Target, the small ribosomal subunit protein uS9 from Candidatus Paceibacterota: MPTGVYSEGVGRRKVATARVRLFSAAGDFVVNGVLAKDYFHSIPHAVKLFSHPLEVTGSKETVAVSARVSGSGIQSQLDAVIHGLSRALNKQNVEFHALLKQAGLLTRDDRMKETRKIGMGGKARRSRQSPRR

Starting binder, a nanobody: QVQLQESGGGLVQAGGSLRLSCAASGYTSSIAVAGWYRQAPGKEREFVAAIYASGRTLYADSVKGRFTISRDNAKNTVYLQMNSLKPEDTAVYYCAARFRRVPPPFYWGQGTQVTVSS

Backbone model:
């Protein structure tokens, strides 16, 4: 379990929130007291997804992560962890800012800036989600 | 101990080109990400470009389309091809790198001066 000095970032997705602590010593990625790979076992490729901010900053083998996450469903919680981790990395070293920004990890979801909800009424989505053979 | 050595800087006229090189030595593991930052007099150091072990690249908006970052894994060397240079590109250019198993922070070179005259 990681100890010592940490940088902290808070991430959000829908009602999900994650408090992510980043420790400057190699160690595990833990979410709510368990390994992140086990916590997110139901999400395909979760290890690649939650490791992405560490790969972008070249930190994958030099840090440990502890996250406390709550709210919403498991996918939203994963997104909140990714967002919080990216913000923690941004605080740890100002030079990571450009790397994280260019990878889209510091901005809120691009879908929040899109107008797809404006152009789509309720019943149209249900028709589009009807099963196909 | 890790050392990064830049070369290729100099004086060039606007519209010209330069190619910067950054050679890494003394490392115990492979480069995870490497890149270039620059600092003009009286300004904060700013990001220019980065390249990952995968070959993926990132660029600052101010240099997209003009600068190309590349890497020679066999020589452990990173390059910055700078075309269509402008007086605003005048700065000390620093190579920076992270290594897979080396703790933070970034390693930095000494810097190489690039001066673009109008």
């Amino acid at each position: 379990m990681p100890t010592g000095v940490y940088s902290e970032g808070v991430g959000r997705r829908k009602v999900a929130t994650a408090r992510v602590r980043l420790f400057s010593a190699a160690g595990d990625f833990v979410v709510n007291g368990v390994l992140a790979k086990d916590y997110f076992h139901s999400i395909p490729h979760a290890v690649k997804l939650f490791s992405h901010p560490l790969e972008v900053t070249g930190s994958k083998e030099t840090v440990a992560v502890s996250a406390r996450v709550s709210g919403s469903g498991i996918q939203s919680q994963l997104d909140a962890v990714i967002h919080g981790l990216s913000r923690a990395l941004n605080k740890q070293n100002v030079e990571f800012h450009a790397l994280l920004k260019q990878a889209g990890l510091l901005t809120r979801d691009d879908r929040m800036k899109e107008t797809r909800k404006i152009g789509m009424g309720g019943k149209a989505r249900r028709s589009r989600q009807s099963p196909r053979r | 101990q890790v050392q990064l050595q830049e070369s290729g800087g100099g004086l060039v006229q606007a519209g010209g080109s330069l190619r910067l090189s950054c050679a890494a030595s003394g490392y115990t593991s492979s480069i995870a990400v490497a890149g270039w930052y620059r600092q003009a007099p009286g300004k904060e150091r700013e990001f220019v470009a980065a390249i990952y072990a995968s070959g993926r690249t990132l660029y600052a908006d101010s240099v997209k389309g003009r600068f190309t970052i590349s890497r020679d894994n066999a020589k452990n060397t990173v390059y910055l091809q700078m075309n269509s240079l402008k007086p605003e590109d005048t700065a000390v250019y620093y190579c920076a790198a992270r290594f897979r198993r080396v703790p933070p922070p970034f390693y930095w070179g000494q810097g190489t001066q690039v001066t673009v005259s109008s």

The site spans two helical stretches of the target, His52 to Thr57 and Glu95 to Ala103, plus the loop residues Gly58, Ser59, Glu61, Thr62 and Asn93. Numbering runs sequentially along each chain, without an antibody scheme. All structures and binding effects here are computed predictions, not measurements. Every mutation is in the binder and is judged against the baseline, the best design so far.

Q: The first trial makes Ser29 to Phe in CDR1 and Arg100 to Ala in CDR3. Ser29 has no steady contact, while Arg100 forms a salt bridge with target Glu61. What happens?

A: Computed binding goes down, and no reliable pose emerges. Alanine cannot pair with a carboxylate, a plausible cause, though Phe29 may contribute.

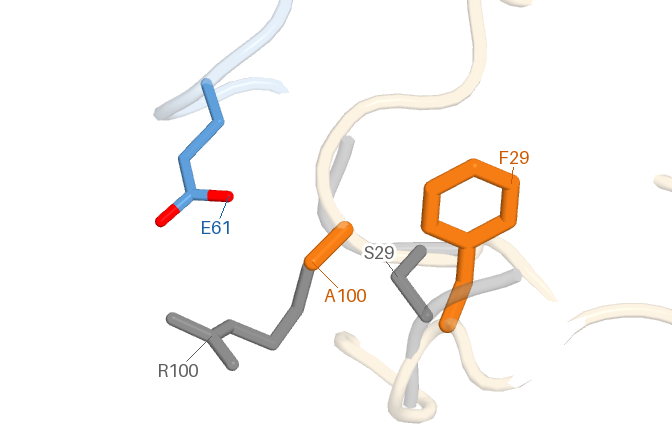
Arg100 to Ala and Ser29 to Phe with target Glu61; old side chains are gray, new ones orange and target residues blue. Dashes in these pictures mark polar contacts in a single prediction; the text goes by what most predictions agree on, which may be fewer bonds.

Q: What about Tyr52 to Arg and Leu58 to Ile in CDR2, with Arg100 to Asn? Tyr52 packs against target Val56 and hydrogen-bonds to its backbone, Leu58 rests on target Leu99 and Gln102, and Arg100 pairs with target Glu61.

A: The set is predicted to be strongly deleterious. The model cannot place the binder with confidence, and with three contact residues changed, none can be singled out.

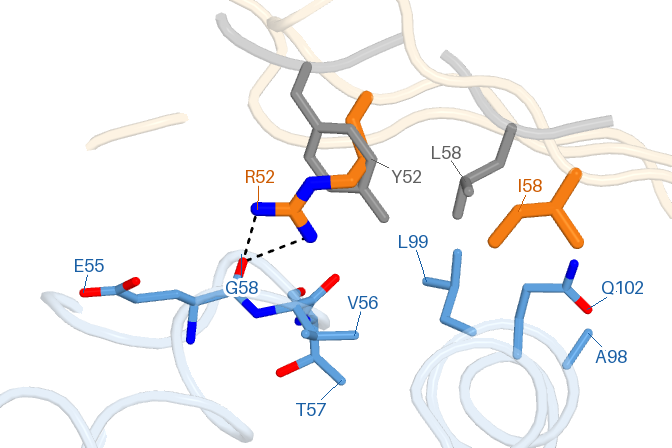
Tyr52 to Arg and Leu58 to Ile, with target residues including Val56, Leu99 and Gln102.

Q: Tyr59 in CDR2 grazes target Gln102, and Arg101 in CDR3 makes a second salt bridge to target Glu61. How do Tyr59 to Trp and Arg101 to Ala fare?

A: They are expected to reduce affinity sharply. The pose is uncertain, so either the lost charge or the larger ring could be responsible.

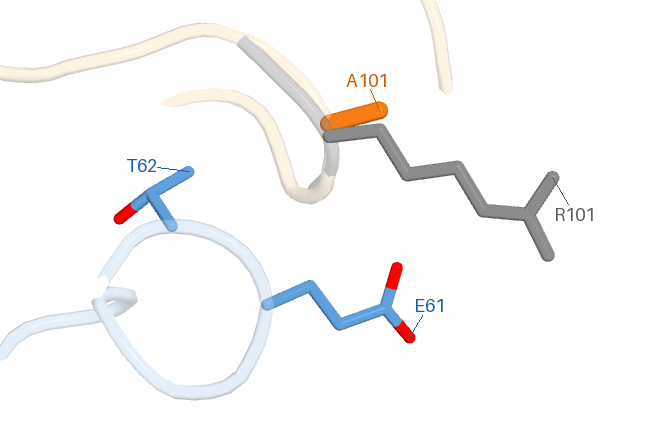
Arg101 to Ala, with target Glu61 and Thr62.

Q: In CDR3, Phe99 has no steady contact, while Phe106 lies against target Glu95 and Phe96. What follows from Phe99 to Ile with Phe106 to Gly?

A: Computed binding goes far down, with no dependable pose. Glycine removes a packing surface and loosens the backbone, which may matter, but Ile99 could also disturb the loop.

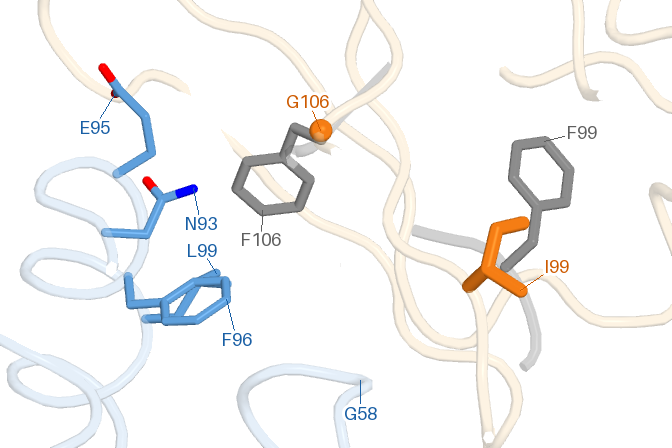
Phe106 to Gly and Phe99 to Ile, overlaid on the baseline pose, with target residues including Glu95 and Phe96.

Q: Suppose we combine Ala50 to Trp, Leu58 to Pro and Arg100 to Tyr. Ala50, in CDR2, just reaches target Leu99, Leu58 packs on target Leu99 and Gln102, and Arg100 bridges to target Glu61. What should we expect?

A: A large loss of affinity is predicted, again without a trustworthy pose. Crowding by tryptophan, backbone strain from proline and the missing charge are all candidates.

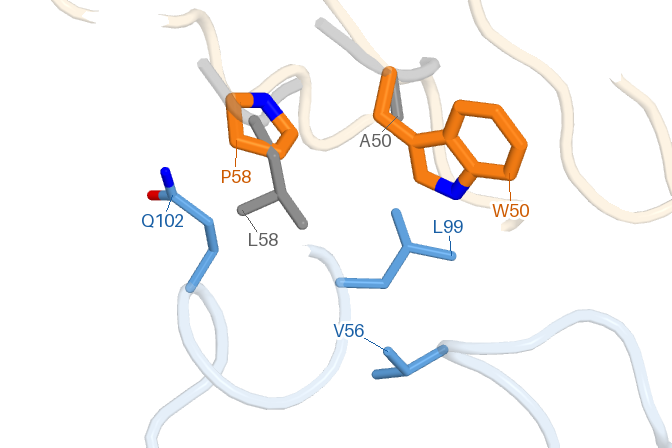
Leu58 to Pro and Ala50 to Trp, with target Val56, Leu99 and Gln102.

Q: Val33 in CDR1 brushes target Thr57 and Gly58, and Pro104 in CDR3 has no steady contact. What do Val33 to Phe and Pro104 to Glu do?

A: The pair is predicted to be beneficial and becomes the baseline. Phe33 packs against target Thr57, Gly58 and Leu99, while Glu104 finds no steady partner. The added packing is a tempting explanation, but this trial cannot separate the two mutations.

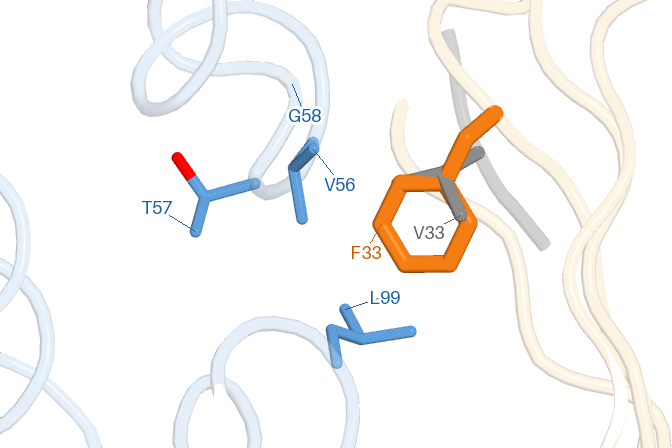
Val33 to Phe, with target Val56, Thr57, Gly58 and Leu99.

Q: Leu58 now contacts target Leu99, Gln102 and Ala103, and Arg101 still pairs with target Glu61. What comes of Leu58 to Thr with Arg101 to Tyr?

A: Computed binding goes down steeply. The binder adopts a different pose, with Thr58 against target Glu55 and Tyr101 lacking a steady contact. Giving up a hydrophobic contact and a salt bridge together probably undermines the original arrangement.

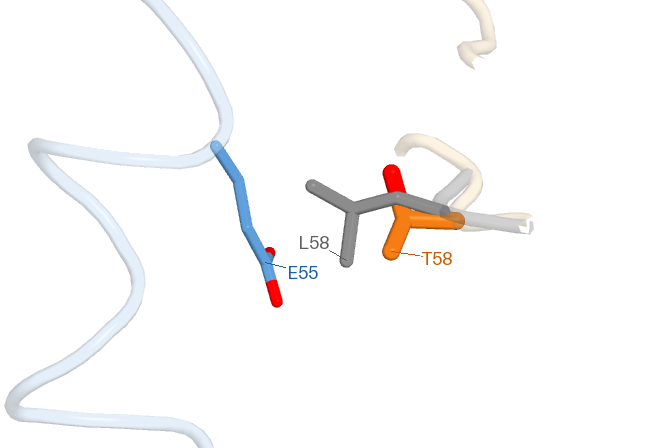
Leu58 to Thr with target Glu55, the baseline binder overlaid on the variant's pose.

Q: How does CDR2 respond to Tyr52 to Leu and Arg56 to Glu? Tyr52 packs and hydrogen-bonds at target Val56, while Arg56 only skims target His52.

A: These mutations are expected to enhance affinity, and both are carried forward. Leu52 keeps the packing on target Val56 without the hydrogen bond, and binder Glu56 packs on and hydrogen-bonds to target His52. A carboxylate plausibly suits histidine better than arginine does. Meanwhile, binder Phe33 leaves target Thr57, and binder Arg98 loses its hydrogen bond to the backbone of target Gly58.

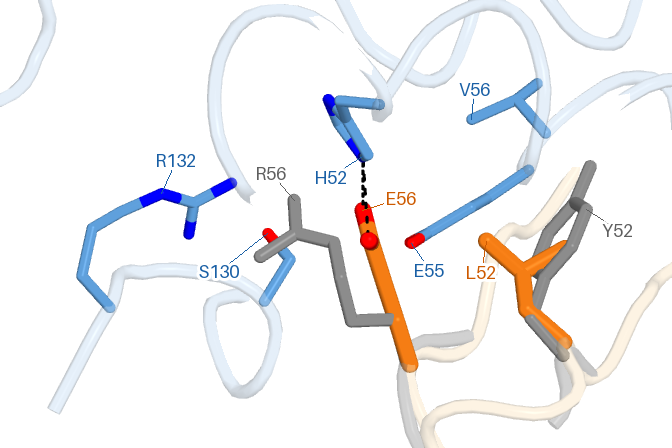
Tyr52 to Leu and Arg56 to Glu, overlaid in the variant's pose, with target residues including His52, Glu55 and Val56.

Q: Phe106 packs against target Glu95 and Phe96. What does Phe106 to Pro do alone?

A: It is predicted to be highly deleterious. Pro106 makes only glancing contact with target Asn93, Glu95 and Phe96, although binder Pro103 gains packing on target Thr62. With its neighbors unchanged, proline apparently cannot replace the aromatic ring.

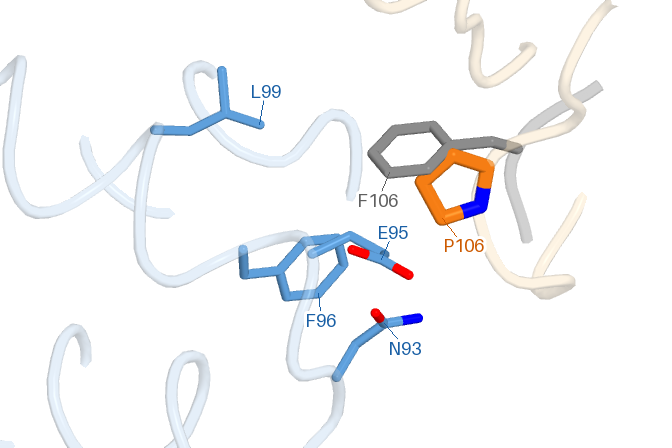
Phe106 to Pro, with target Asn93, Glu95, Phe96 and Leu99.

Q: Phe33 currently packs on target Leu99. What if it reverts, Phe33 to Val?

A: Computed binding goes up substantially, giving a new baseline. Val33 only lightly touches target Glu55 through Gly58, but binder Arg98 regains its hydrogen bond to the Gly58 backbone. The ring may have been keeping this region from settling. Extra bulk need not help, and Phe33 may not deserve credit for the earlier gain.

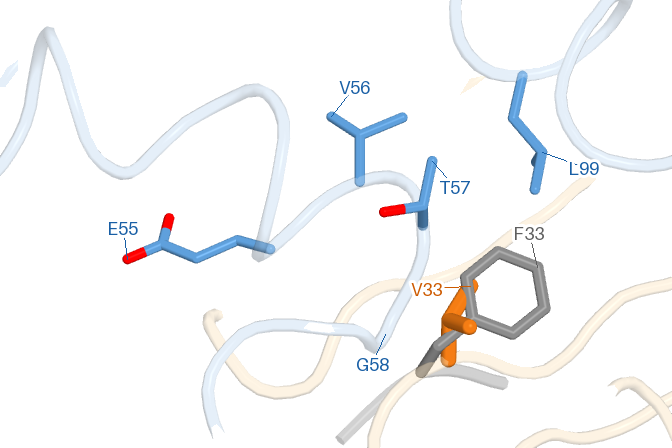
Phe33 to Val, with target Glu55, Val56, Thr57, Gly58 and Leu99.

Q: Leu52 sits against target Val56. What about another reversion, Leu52 to Tyr?

A: This is expected to reduce affinity greatly. Tyr52 recovers its hydrogen bond to the backbone of target Val56, but binder Glu56 loses its bond to target His52, Leu58 comes off target Ala103, and Arg98 loses its bond to target Gly58. The larger side chain seems to secure its own contact at the expense of others.

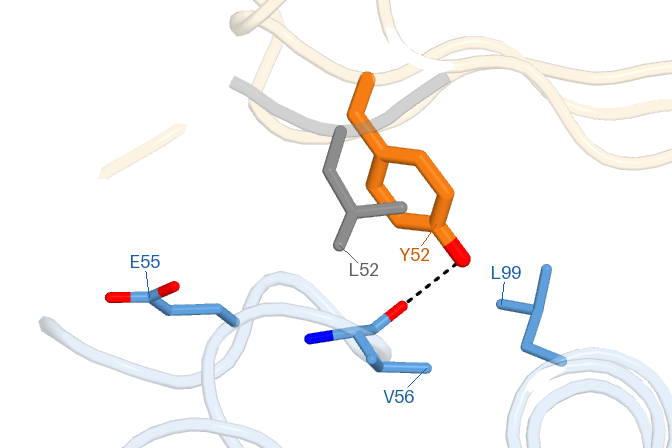
Leu52 to Tyr, with target Glu55, Val56 and Leu99.

Q: Ala50 is in slight contact with target Leu99, as is Val102 of CDR3 with target Thr62. What is the effect of Ala50 to Met and Val102 to Ser?

A: The prediction is strongly deleterious. Met50 packs on target Leu99, but binder Leu58 loses that contact, and Ser102 remains marginal at target Thr62. Methionine may simply displace a neighbor, though the serine's share is unknown.

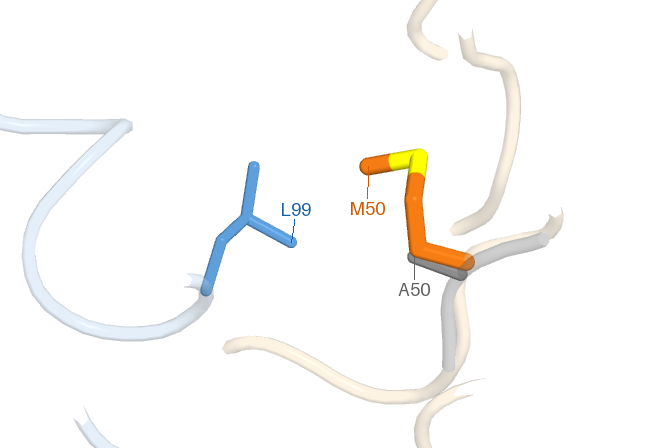
Ala50 to Met, with target Leu99.

Q: Phe106 here packs on target Glu95, Phe96 and Leu99. What does adding a hydroxyl, Phe106 to Tyr, do?

A: Computed binding goes down. Tyr106 retains only target Glu95, and binder Tyr37 and Arg98 lose their hydrogen bonds to the backbones of target Glu95 and Gly58, respectively. The hydroxyl probably fits poorly against the nonpolar Phe96 and Leu99.

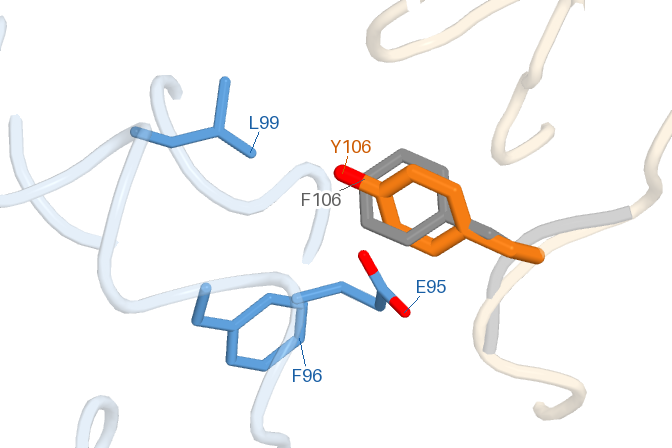
Phe106 to Tyr, with target Glu95, Phe96 and Leu99.

Q: Val33 lies lightly along target Glu55 through Gly58. How does Val33 to Ile compare?

A: It is predicted to be neutral, so valine stays. Ile33 packs on target Gly58 and Leu99 for no evident gain. The position appears to tolerate a modest aliphatic side chain better than a phenyl ring.

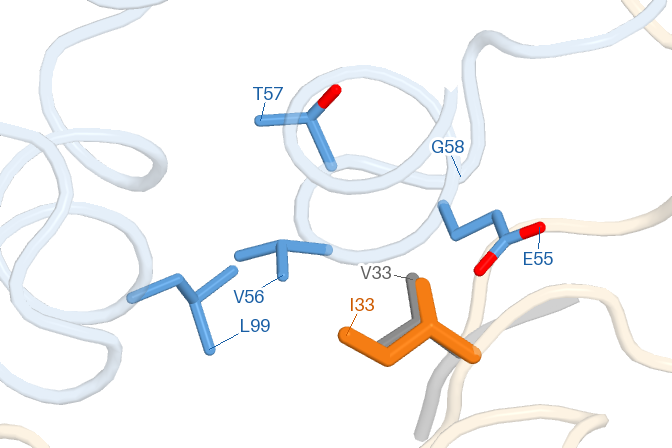
Val33 to Ile, with target Glu55, Val56, Thr57, Gly58 and Leu99.

Q: Leu52 packs on target Val56, next to the acidic Glu55. What happens with Leu52 to Arg?

A: Expected affinity falls sharply. Arg52 still packs on target Val56, and binder Arg98 gains a hydrogen bond to target Thr62, but binder Glu56 loses its bond to target His52. As with tyrosine, a longer side chain seems to disrupt that neighboring pair.

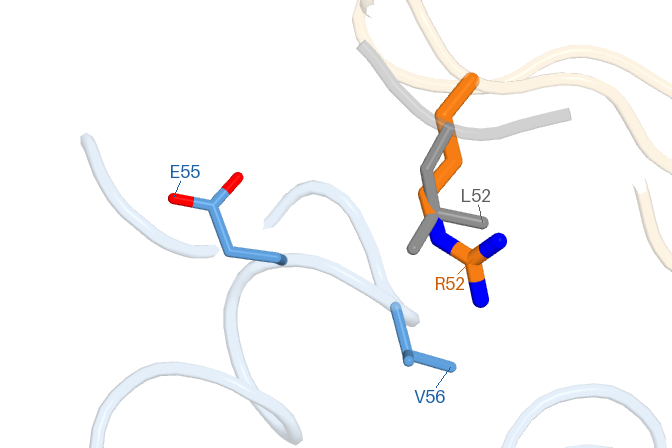
Leu52 to Arg, with target Glu55 and Val56.

Q: Consider Tyr59 to Gly, Pro105 to Gly and Phe106 to Pro together. Tyr59 grazes target Gln102, Pro105 grazes target Asn93, and Phe106 packs on target Glu95, Phe96 and Leu99. What results?

A: The combination is predicted to be beneficial and becomes the baseline. The Gly105 backbone hydrogen-bonds to target Asn93, Pro106 packs on target Glu95, Pro103 gains target Thr62, and Gly59 stays marginal. Binder Tyr37 loses its bond to target Glu95, and Leu58 and Arg98 stop packing on target Leu99 and Gly58, respectively. Since Pro106 alone was unfavorable in an earlier baseline, context matters. An adjacent glycine may let the loop accommodate it, but no mutation is isolated here.

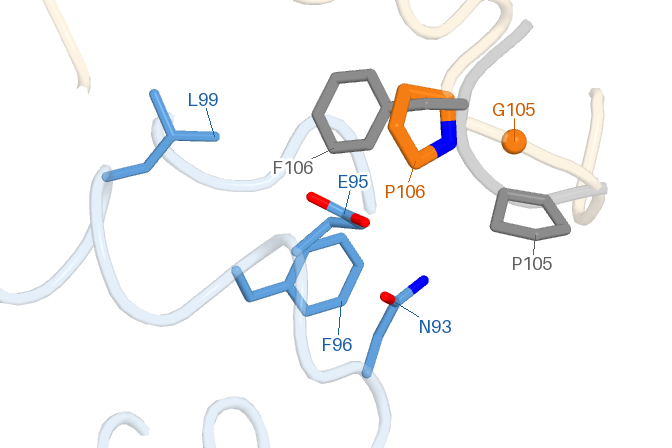
Phe106 to Pro and Pro105 to Gly, with target Asn93, Glu95, Phe96 and Leu99.

This design is the best overall, with a confidently modeled interface and predicted binding far above that of the start. It carries Tyr52 to Leu, Arg56 to Glu, Tyr59 to Gly, Pro104 to Glu, Pro105 to Gly and Phe106 to Pro.

Final binder: QVQLQESGGGLVQAGGSLRLSCAASGYTSSIAVAGWYRQAPGKEREFVAAILASGETLGADSVKGRFTISRDNAKNTVYLQMNSLKPEDTAVYYCAARFRRVPEGPYWGQGTQVTVSS

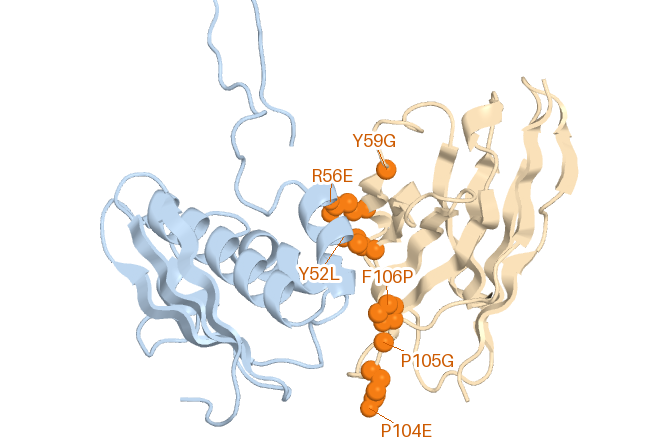
The whole final complex, with the target pale blue, the binder pale orange and side chains that differ from the start as orange spheres.

What does this target want from a binder? The predictions favor positive charge facing its glutamates: binder Arg100 and Arg101 at target Glu61, and framework Arg45 at target Glu95. Every trial replacing Arg100 or Arg101 loses ground, though always alongside other mutations. They favor a compact hydrophobic Leu52 on target Glu55 and Val56, beside a hydrogen-bond acceptor, binder Glu56, for target His52.

On the other helix, framework Phe47 packs on target Ala98 and Gln102, and Leu58 on target Gln102 and Ala103. Between the helices, binder Arg98 packs on target Phe96 and hydrogen-bonds to the backbone of target Thr57, while the small Ala32 and Val33 meet target Gly58. At binder position 106, the predictions favor phenylalanine, or proline when accompanied by Gly105 and Gly59.

They argue against phenylalanine at binder position 33, tyrosine or arginine at 52, tyrosine or an unaccompanied proline at 106 and, less certainly, larger residues at 50. A new contact is a poor bargain when it costs the neighboring ones.